The target is Transcriptional Coactivator p15 from Leptospira.

Target sequence: MIQTLTFINTQKGSLRALFYGKLLEIQNRIRYFRIDFGDFKMSVIRDIDKGKGEIIRVEISEFKGNKYLNLRVWYTDSEGEYKPTQKGIAIPVGLYDEVKDAILAAESLLN

Starting minibinder: SDDEIFLIYGMDALAELIDDLMEAVEKGDEEGIRRAKESLFKTAREMFSVTESEELKKDLKELMEVVELA

Co-folded model of the target and the binder:
Amino acid sequence: MIQTLTFINTQKGSLRALFYGKLLEIQNRIRYFRIDFGDFKMSVIRDIDKGKGEIIRVEISEFKGNKYLNLRVWYTDSEGEYKPTQKGIAIPVGLYDEVKDAILAAESLLN
Amino acid sequence: SDDEIFLIYGMDALAELIDDLMEAVEKGDEEGIRRAKESLFKTAREMFSVTESEELKKDLKELMEVVELA
Repeated sequence: MIQTLTFINTQKGSLRALFYGKLLEIQNRIRYFRIDFGDFKMSVIRDIDKGKGEIIRVEISEFKGNKYLNLRVWYTDSEGEYKPTQKGIAIPVGLYDEVKDAILAAESLLN
Repeated sequence: SDDEIFLIYGMDALAELIDDLMEAVEKGDEEGIRRAKESLFKTAREMFSVTESEELKKDLKELMEVVELA
């Protein structure tokens, strides 16, 4: 028991150094991949409180010359910053009128 | 596409979350470690499921394996 704990503590020091080095390598590769992925622009229209630390973010996005109305769930991390989720939809500008009309048509059913 | 916009946000979030995890480990902040790990796994797993890039899949898998060690 005592020898195992002493060994684990020593290995934690070595594992910590390897751990940091590996994380920095992966972080750099992700940063380079992100740069090659392309330019991205966005403007937040509104954050709608969904409760329990989540929001629905309504935004205009532009990527590779295409414009979108994006609706996406974001959550609050431990630092109080919003982080993205996969729960979202990017509506191309060419489909906006159809989506708008569908939303308006739903009004009588929502009261 | 929907997936590409998420991947953009996801990559930026992962870079920040990696910094947060390393800071929490340095400070011995056990709760900070737990929360950063949870957020990293959540984001990395979702990105893995939608990306078509084998290069990014490899990096995400490697990240999740390393994060389990913390």

All structures and binding outcomes described here come from computation, not from experiment.

The first mutant, Met11Glu, is predicted to impair binding severely. In the binder's first helix, Met11 rests against the target's Ile30, Phe33, Arg34 and Phe37. Glutamate forms salt bridges with the target's Arg31 and Arg34 but leaves both aromatic rings, suggesting that charge pairing cannot replace nonpolar packing here. The starting design remains the template, the best design so far.

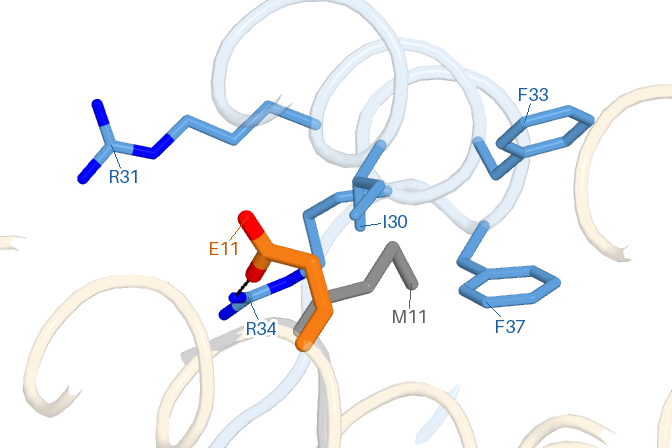
Met11Glu near the target's Ile30, Arg31, Phe33, Arg34 and Phe37, with the old side chain gray, the new one orange and target residues blue. Here and below, any dashes link polar atoms that lie close in one sampled model; only those that persist from model to model count as bonds in the text.

With Phe6Thr, predicted binding is essentially unchanged. Phenylalanine, also in the first helix, lies along the target's Pro84, Thr85 and Gln86. Threonine gives up this packing and makes a backbone hydrogen bond to Gln86, which may compensate. The mutation is not kept.

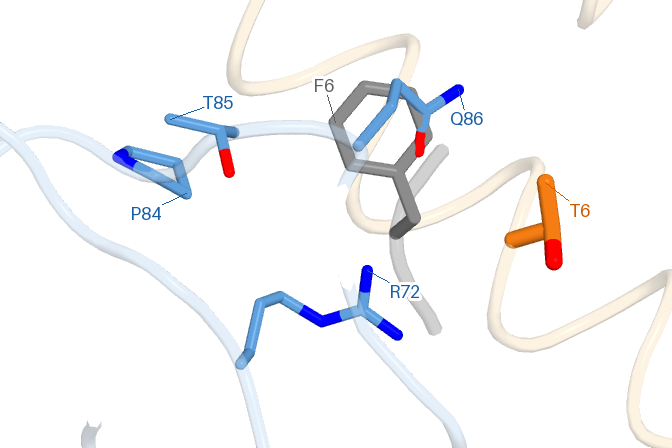
Phe6Thr beside the target's Arg72, Pro84, Thr85 and Gln86.

Ile5Tyr/Glu62Thr underperforms in silico and is dropped. The larger tyrosine keeps isoleucine's contact with the target's Phe40 but trades Tyr68 for Ser61, Asn70 and Ala90. In the binder's third helix, Thr62 touches the target's Ile26 and forfeits glutamate's salt bridges to Lys22 and Arg29. Either mutation could be responsible.

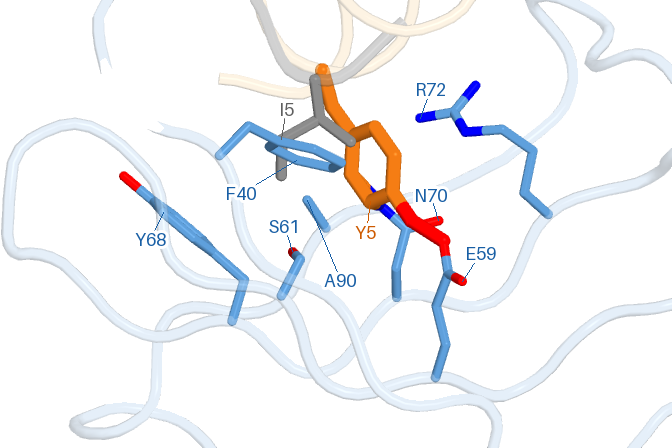
Ile5Tyr among the target's Phe40, Ser61, Tyr68, Asn70 and Ala90.

Tyr9Lys/Glu26Ser is superior by the score and becomes the template. Midway along the first helix, Tyr9 contacts the target's Phe40, Trp74 and Pro84 and hydrogen-bonds to Glu59. Lysine still lies against Trp74 and Pro84, and turns the hydrogen bond into a salt bridge. At the end of that helix, Ser26 retains only the backbone hydrogen bond to the target's Tyr20. The binder's Asp2 also gains a salt bridge to the target's Arg72. The new charge pairs may help, but the two mutations share the credit.

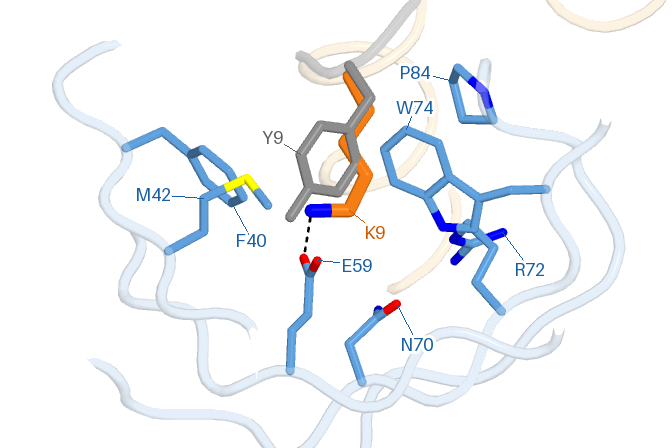
Tyr9Lys with the target's Phe40, Glu59, Arg72, Trp74 and Pro84.

For Gly10Ile/Leu17Asp, the predicted effect is strongly negative, so the template stays. In the first helix, isoleucine settles against the target's Pro84, which glycine only grazes. Leu17 packs against the target's Asp77 and Lys83; aspartate pairs with Lys83 but brings a negative charge close to Asp77. The binder's Ala13 also loses the target's Pro84. Repulsion and crowding are both plausible causes.

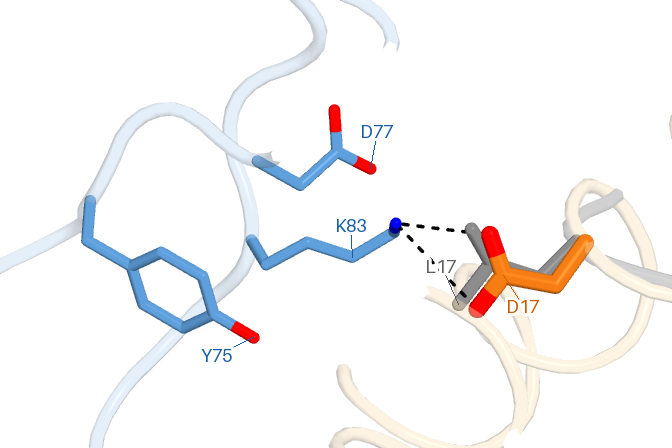
Leu17Asp near the target's Tyr75, Asp77 and Lys83.

Lys9Val/Val66Met is far inferior by the score and is discarded. Valine cannot form lysine's salt bridge to the target's Glu59, while methionine lengthens a third-helix side chain already nestled among the target's Phe19, Lys22, Leu23 and Ile26. The mutant cannot be placed reliably on the target, so its contacts are unknown and neither mutation can be singled out.

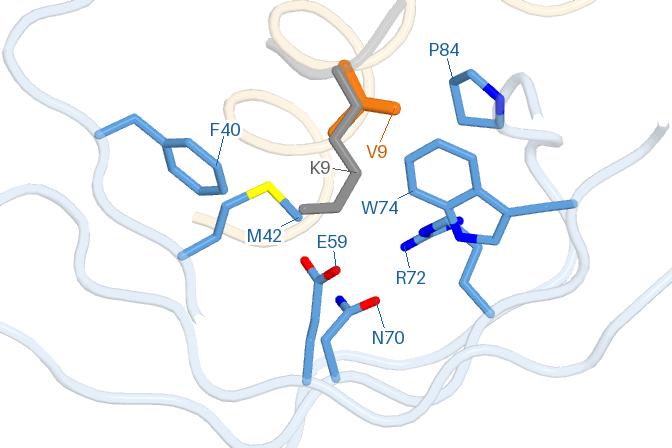
Lys9Val, laid onto the template's pose, near the target's Phe40, Glu59, Trp74 and Pro84.

Phe6Leu greatly reduces predicted binding and is not retained. Leucine holds no consistent contact with the target, whereas phenylalanine covers its Pro84, Thr85 and Gln86. The binder's Asp2, Glu4 and Ala13 lose contacts too, and its Leu69 gains a backbone hydrogen bond to the target's Leu5, suggesting a shifted pose. The contacts do not explain why leucine fares so much worse than threonine did on the earlier template.

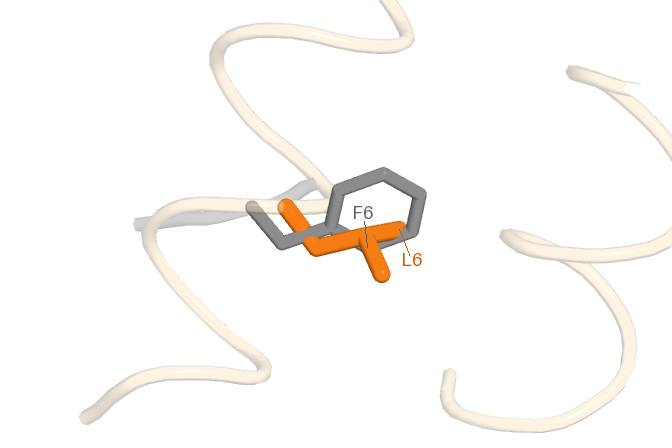
Phe6Leu, with the old binder laid onto the new pose and no target residue close enough to draw.

Leu63Met has a neutral predicted effect, leaving the template in place. Both side chains reach from the third helix to the target's Ile26, although the binder's Asp59 no longer packs against the target's Arg29. Either nonpolar residue appears adequate here.

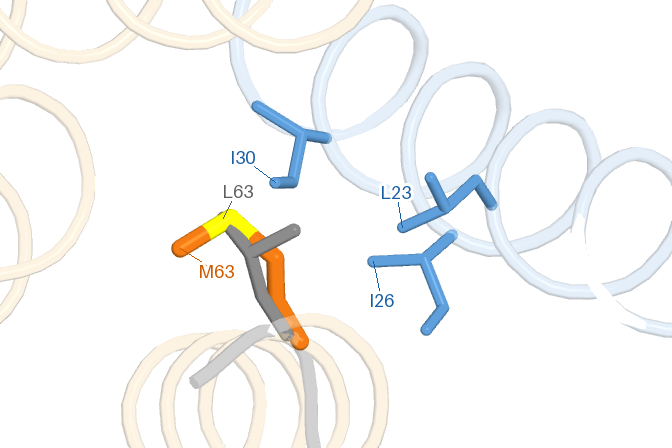
Leu63Met beside the target's Leu23, Ile26 and Ile30.

Ile8Val outperforms the template in silico and replaces it. Shorter by one carbon, valine keeps the first helix against the target's Arg34, Phe37 and Phe40 while releasing Phe63. The binder's Lys9 now reaches the target's Phe40, and its Asp2 gains a backbone hydrogen bond to the target's Arg72. The smaller side chain may let the helix seat more comfortably.

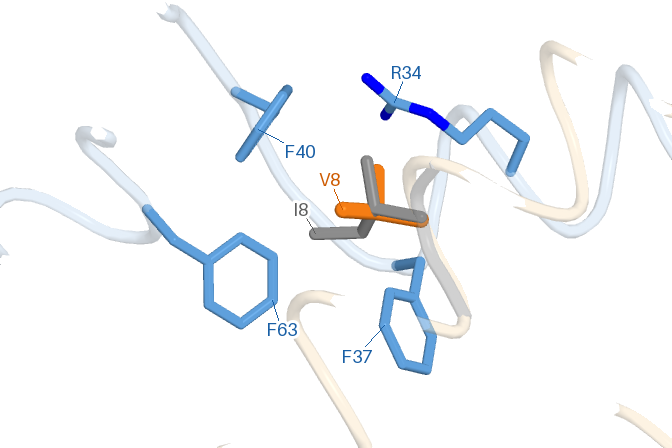
Ile8Val among the target's Arg34, Phe37, Phe40 and Phe63.

Glu16Asp scores about level with the template and is set aside. Shortening this first-helix acid removes its salt bridge to the target's Lys83 while leaving it near the like-charged Glu81. That bridge apparently contributes little.

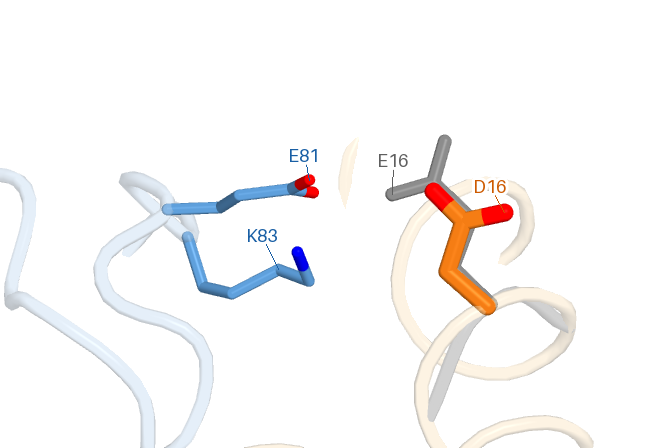
Glu16Asp near the target's Glu81 and Lys83.

Predicted binding hardly moves with Leu56Ala, and the template stands. Alanine, early in the third helix, still touches the target's Phe33, though the binder's neighboring Glu55 no longer does. Leucine's extra bulk seems dispensable.

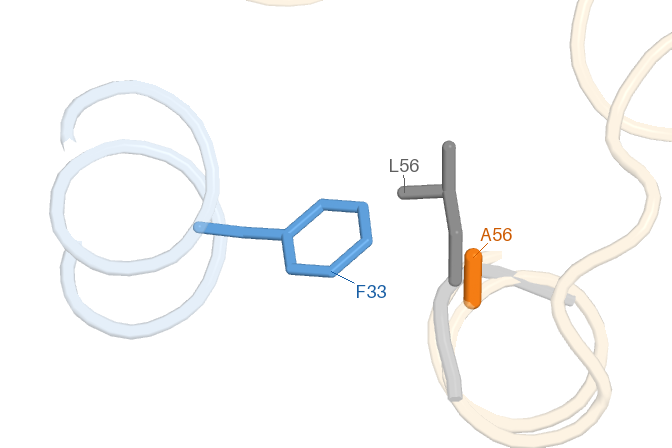
Leu56Ala beside the target's Phe33.

Ile18Gln makes little difference in silico and is not adopted. Like isoleucine, glutamine extends from the first helix to the target's Gln27, and its amide adds a hydrogen bond to the backbone of Leu23. That bond may simply repay the cost of taking a polar group out of water.

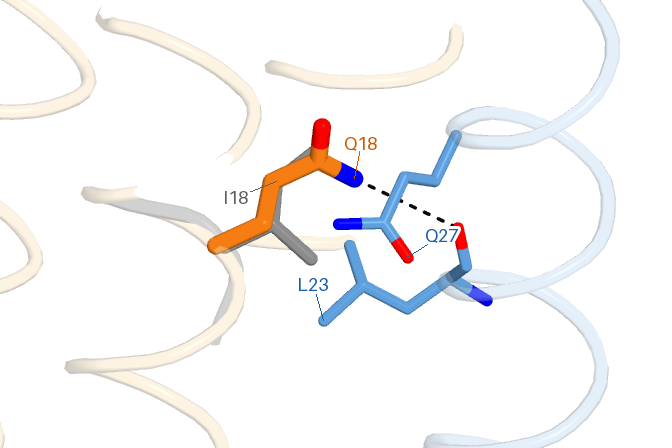
Ile18Gln with the target's Leu23 and Gln27.

Lys9Glu is predicted to improve binding and becomes the new template. Glutamate preserves the packing against the target's Phe40, Trp74 and Pro84, but exchanges the salt bridge to Glu59 for one to Arg72. The binder's Ile5 also picks up the target's Ser61. Because this site offers both charges, either sign can find a partner, and pairing with Arg72 apparently outweighs repulsion from Glu59.

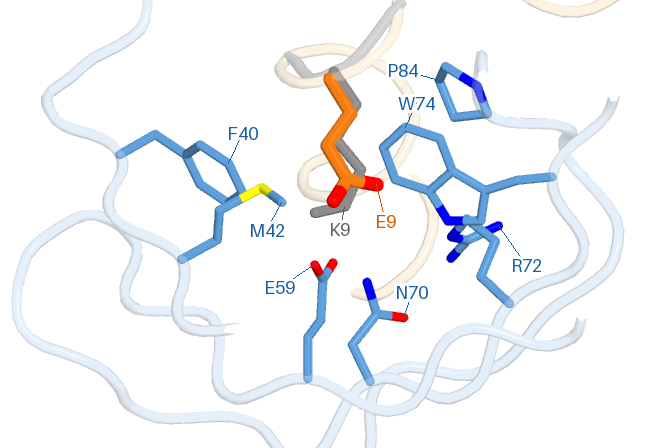
Lys9Glu among the target's Phe40, Glu59, Arg72, Trp74 and Pro84.

The predicted effect of Glu9Asp is negative, so glutamate stays. Aspartate touches the same nonpolar target residues and remains near Glu59, but loses the salt bridge to Arg72. The binder's Ile5 also slips away from the target's Phe63 and Ala90. The shorter acid seems to bear the repulsion without reaching the compensating charge.

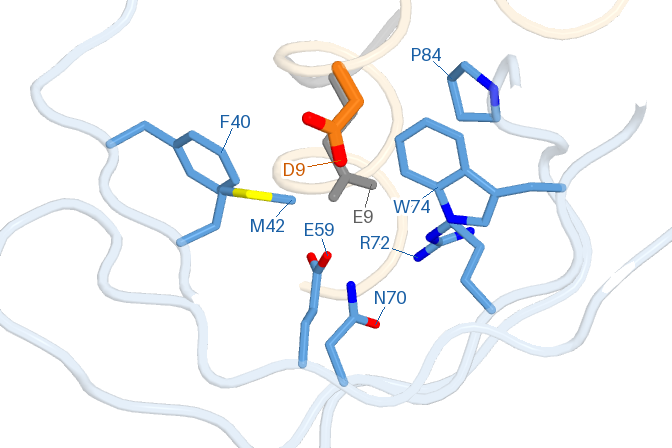
Glu9Asp with the target's Phe40, Glu59, Arg72, Trp74 and Pro84.

Ile5Ala is inferior by the score and is not carried forward. Isoleucine spans the target's Phe40, Ser61, Phe63, Tyr68 and Ala90, of which alanine reaches only Phe40. The binder's nearby Asp2, Leu7 and Glu9 lose packing as well. Together with the earlier tyrosine mutant, this is consistent with a site suited to a medium-sized aliphatic residue.

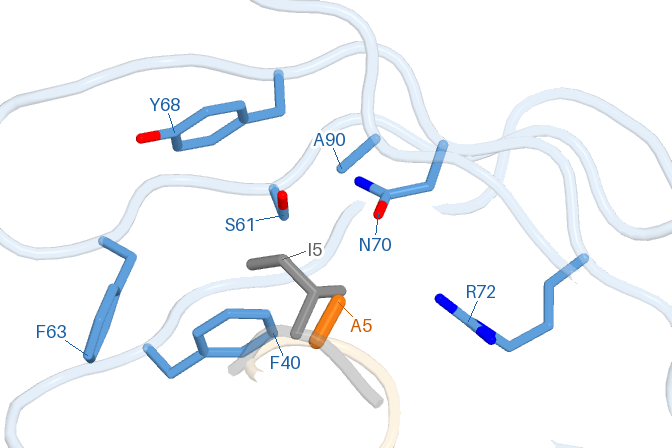
Ile5Ala among the target's Phe40, Ser61, Phe63, Tyr68 and Ala90.

Phe6Met/Asp19Lys lowers predicted binding, and the template is retained. Methionine keeps the target's Thr85 and Gln86 but swaps Pro84 for Arg72. Farther along the first helix, Lys19 only brushes the target's Gln27, to which aspartate hydrogen-bonds. Either loss could account for the result.

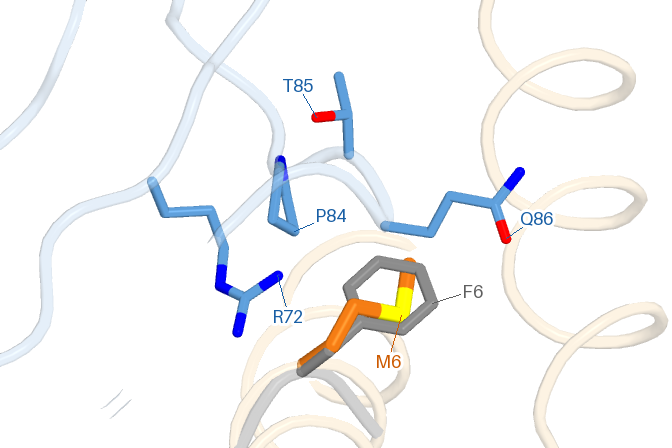
Phe6Met near the target's Arg72, Pro84, Thr85 and Gln86.

The best design overall carries Ile8Val/Tyr9Glu/Glu26Ser. It far outperforms the starting design in silico, and its interface is modelled with confidence.

Final sequence: SDDEIFLVEGMDALAELIDDLMEAVSKGDEEGIRRAKESLFKTAREMFSVTESEELKKDLKELMEVVELA

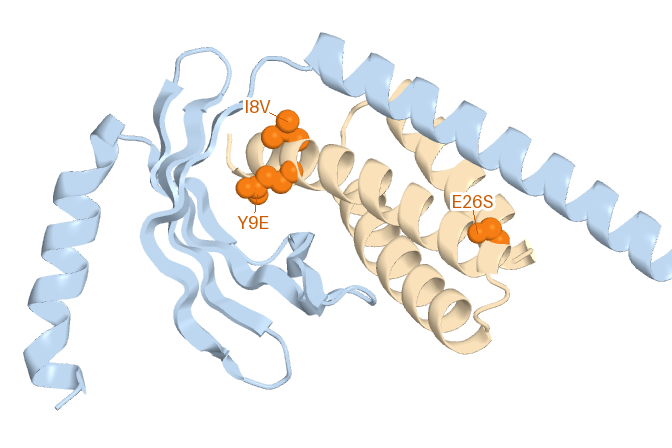
The final complex, with the target pale blue, the binder pale orange and the side chains that differ from the start as orange spheres.

The predictions favor a binder whose first helix presents well-fitted nonpolar side chains: isoleucine at position 5 against the target's Phe40, Phe63 and Tyr68, the compact valine at 8 against Phe37 and Phe40, and methionine at 11 against Ile30, Phe33 and Phe37. Binder position 9 does best with glutamate, long enough to lie along the target's Trp74 and Pro84 and still pair with Arg72. Phenylalanine suits binder position 6, beside the target's Pro84 to Gln86, with threonine a comparable alternative. Binder positions 16, 18, 56 and 63 tolerate the substitutions tried, and Ser26 is supported only as part of a pair.

The predictions disfavor alanine at binder position 5, leucine at 6, aspartate at 9 and glutamate at 11. The paired mutants counsel caution, without individual blame, over Ile5Tyr/Glu62Thr, Gly10Ile/Leu17Asp, Lys9Val/Val66Met and Phe6Met/Asp19Lys. On this target, a salt bridge appears most useful when the side chain that makes it also preserves the surrounding packing.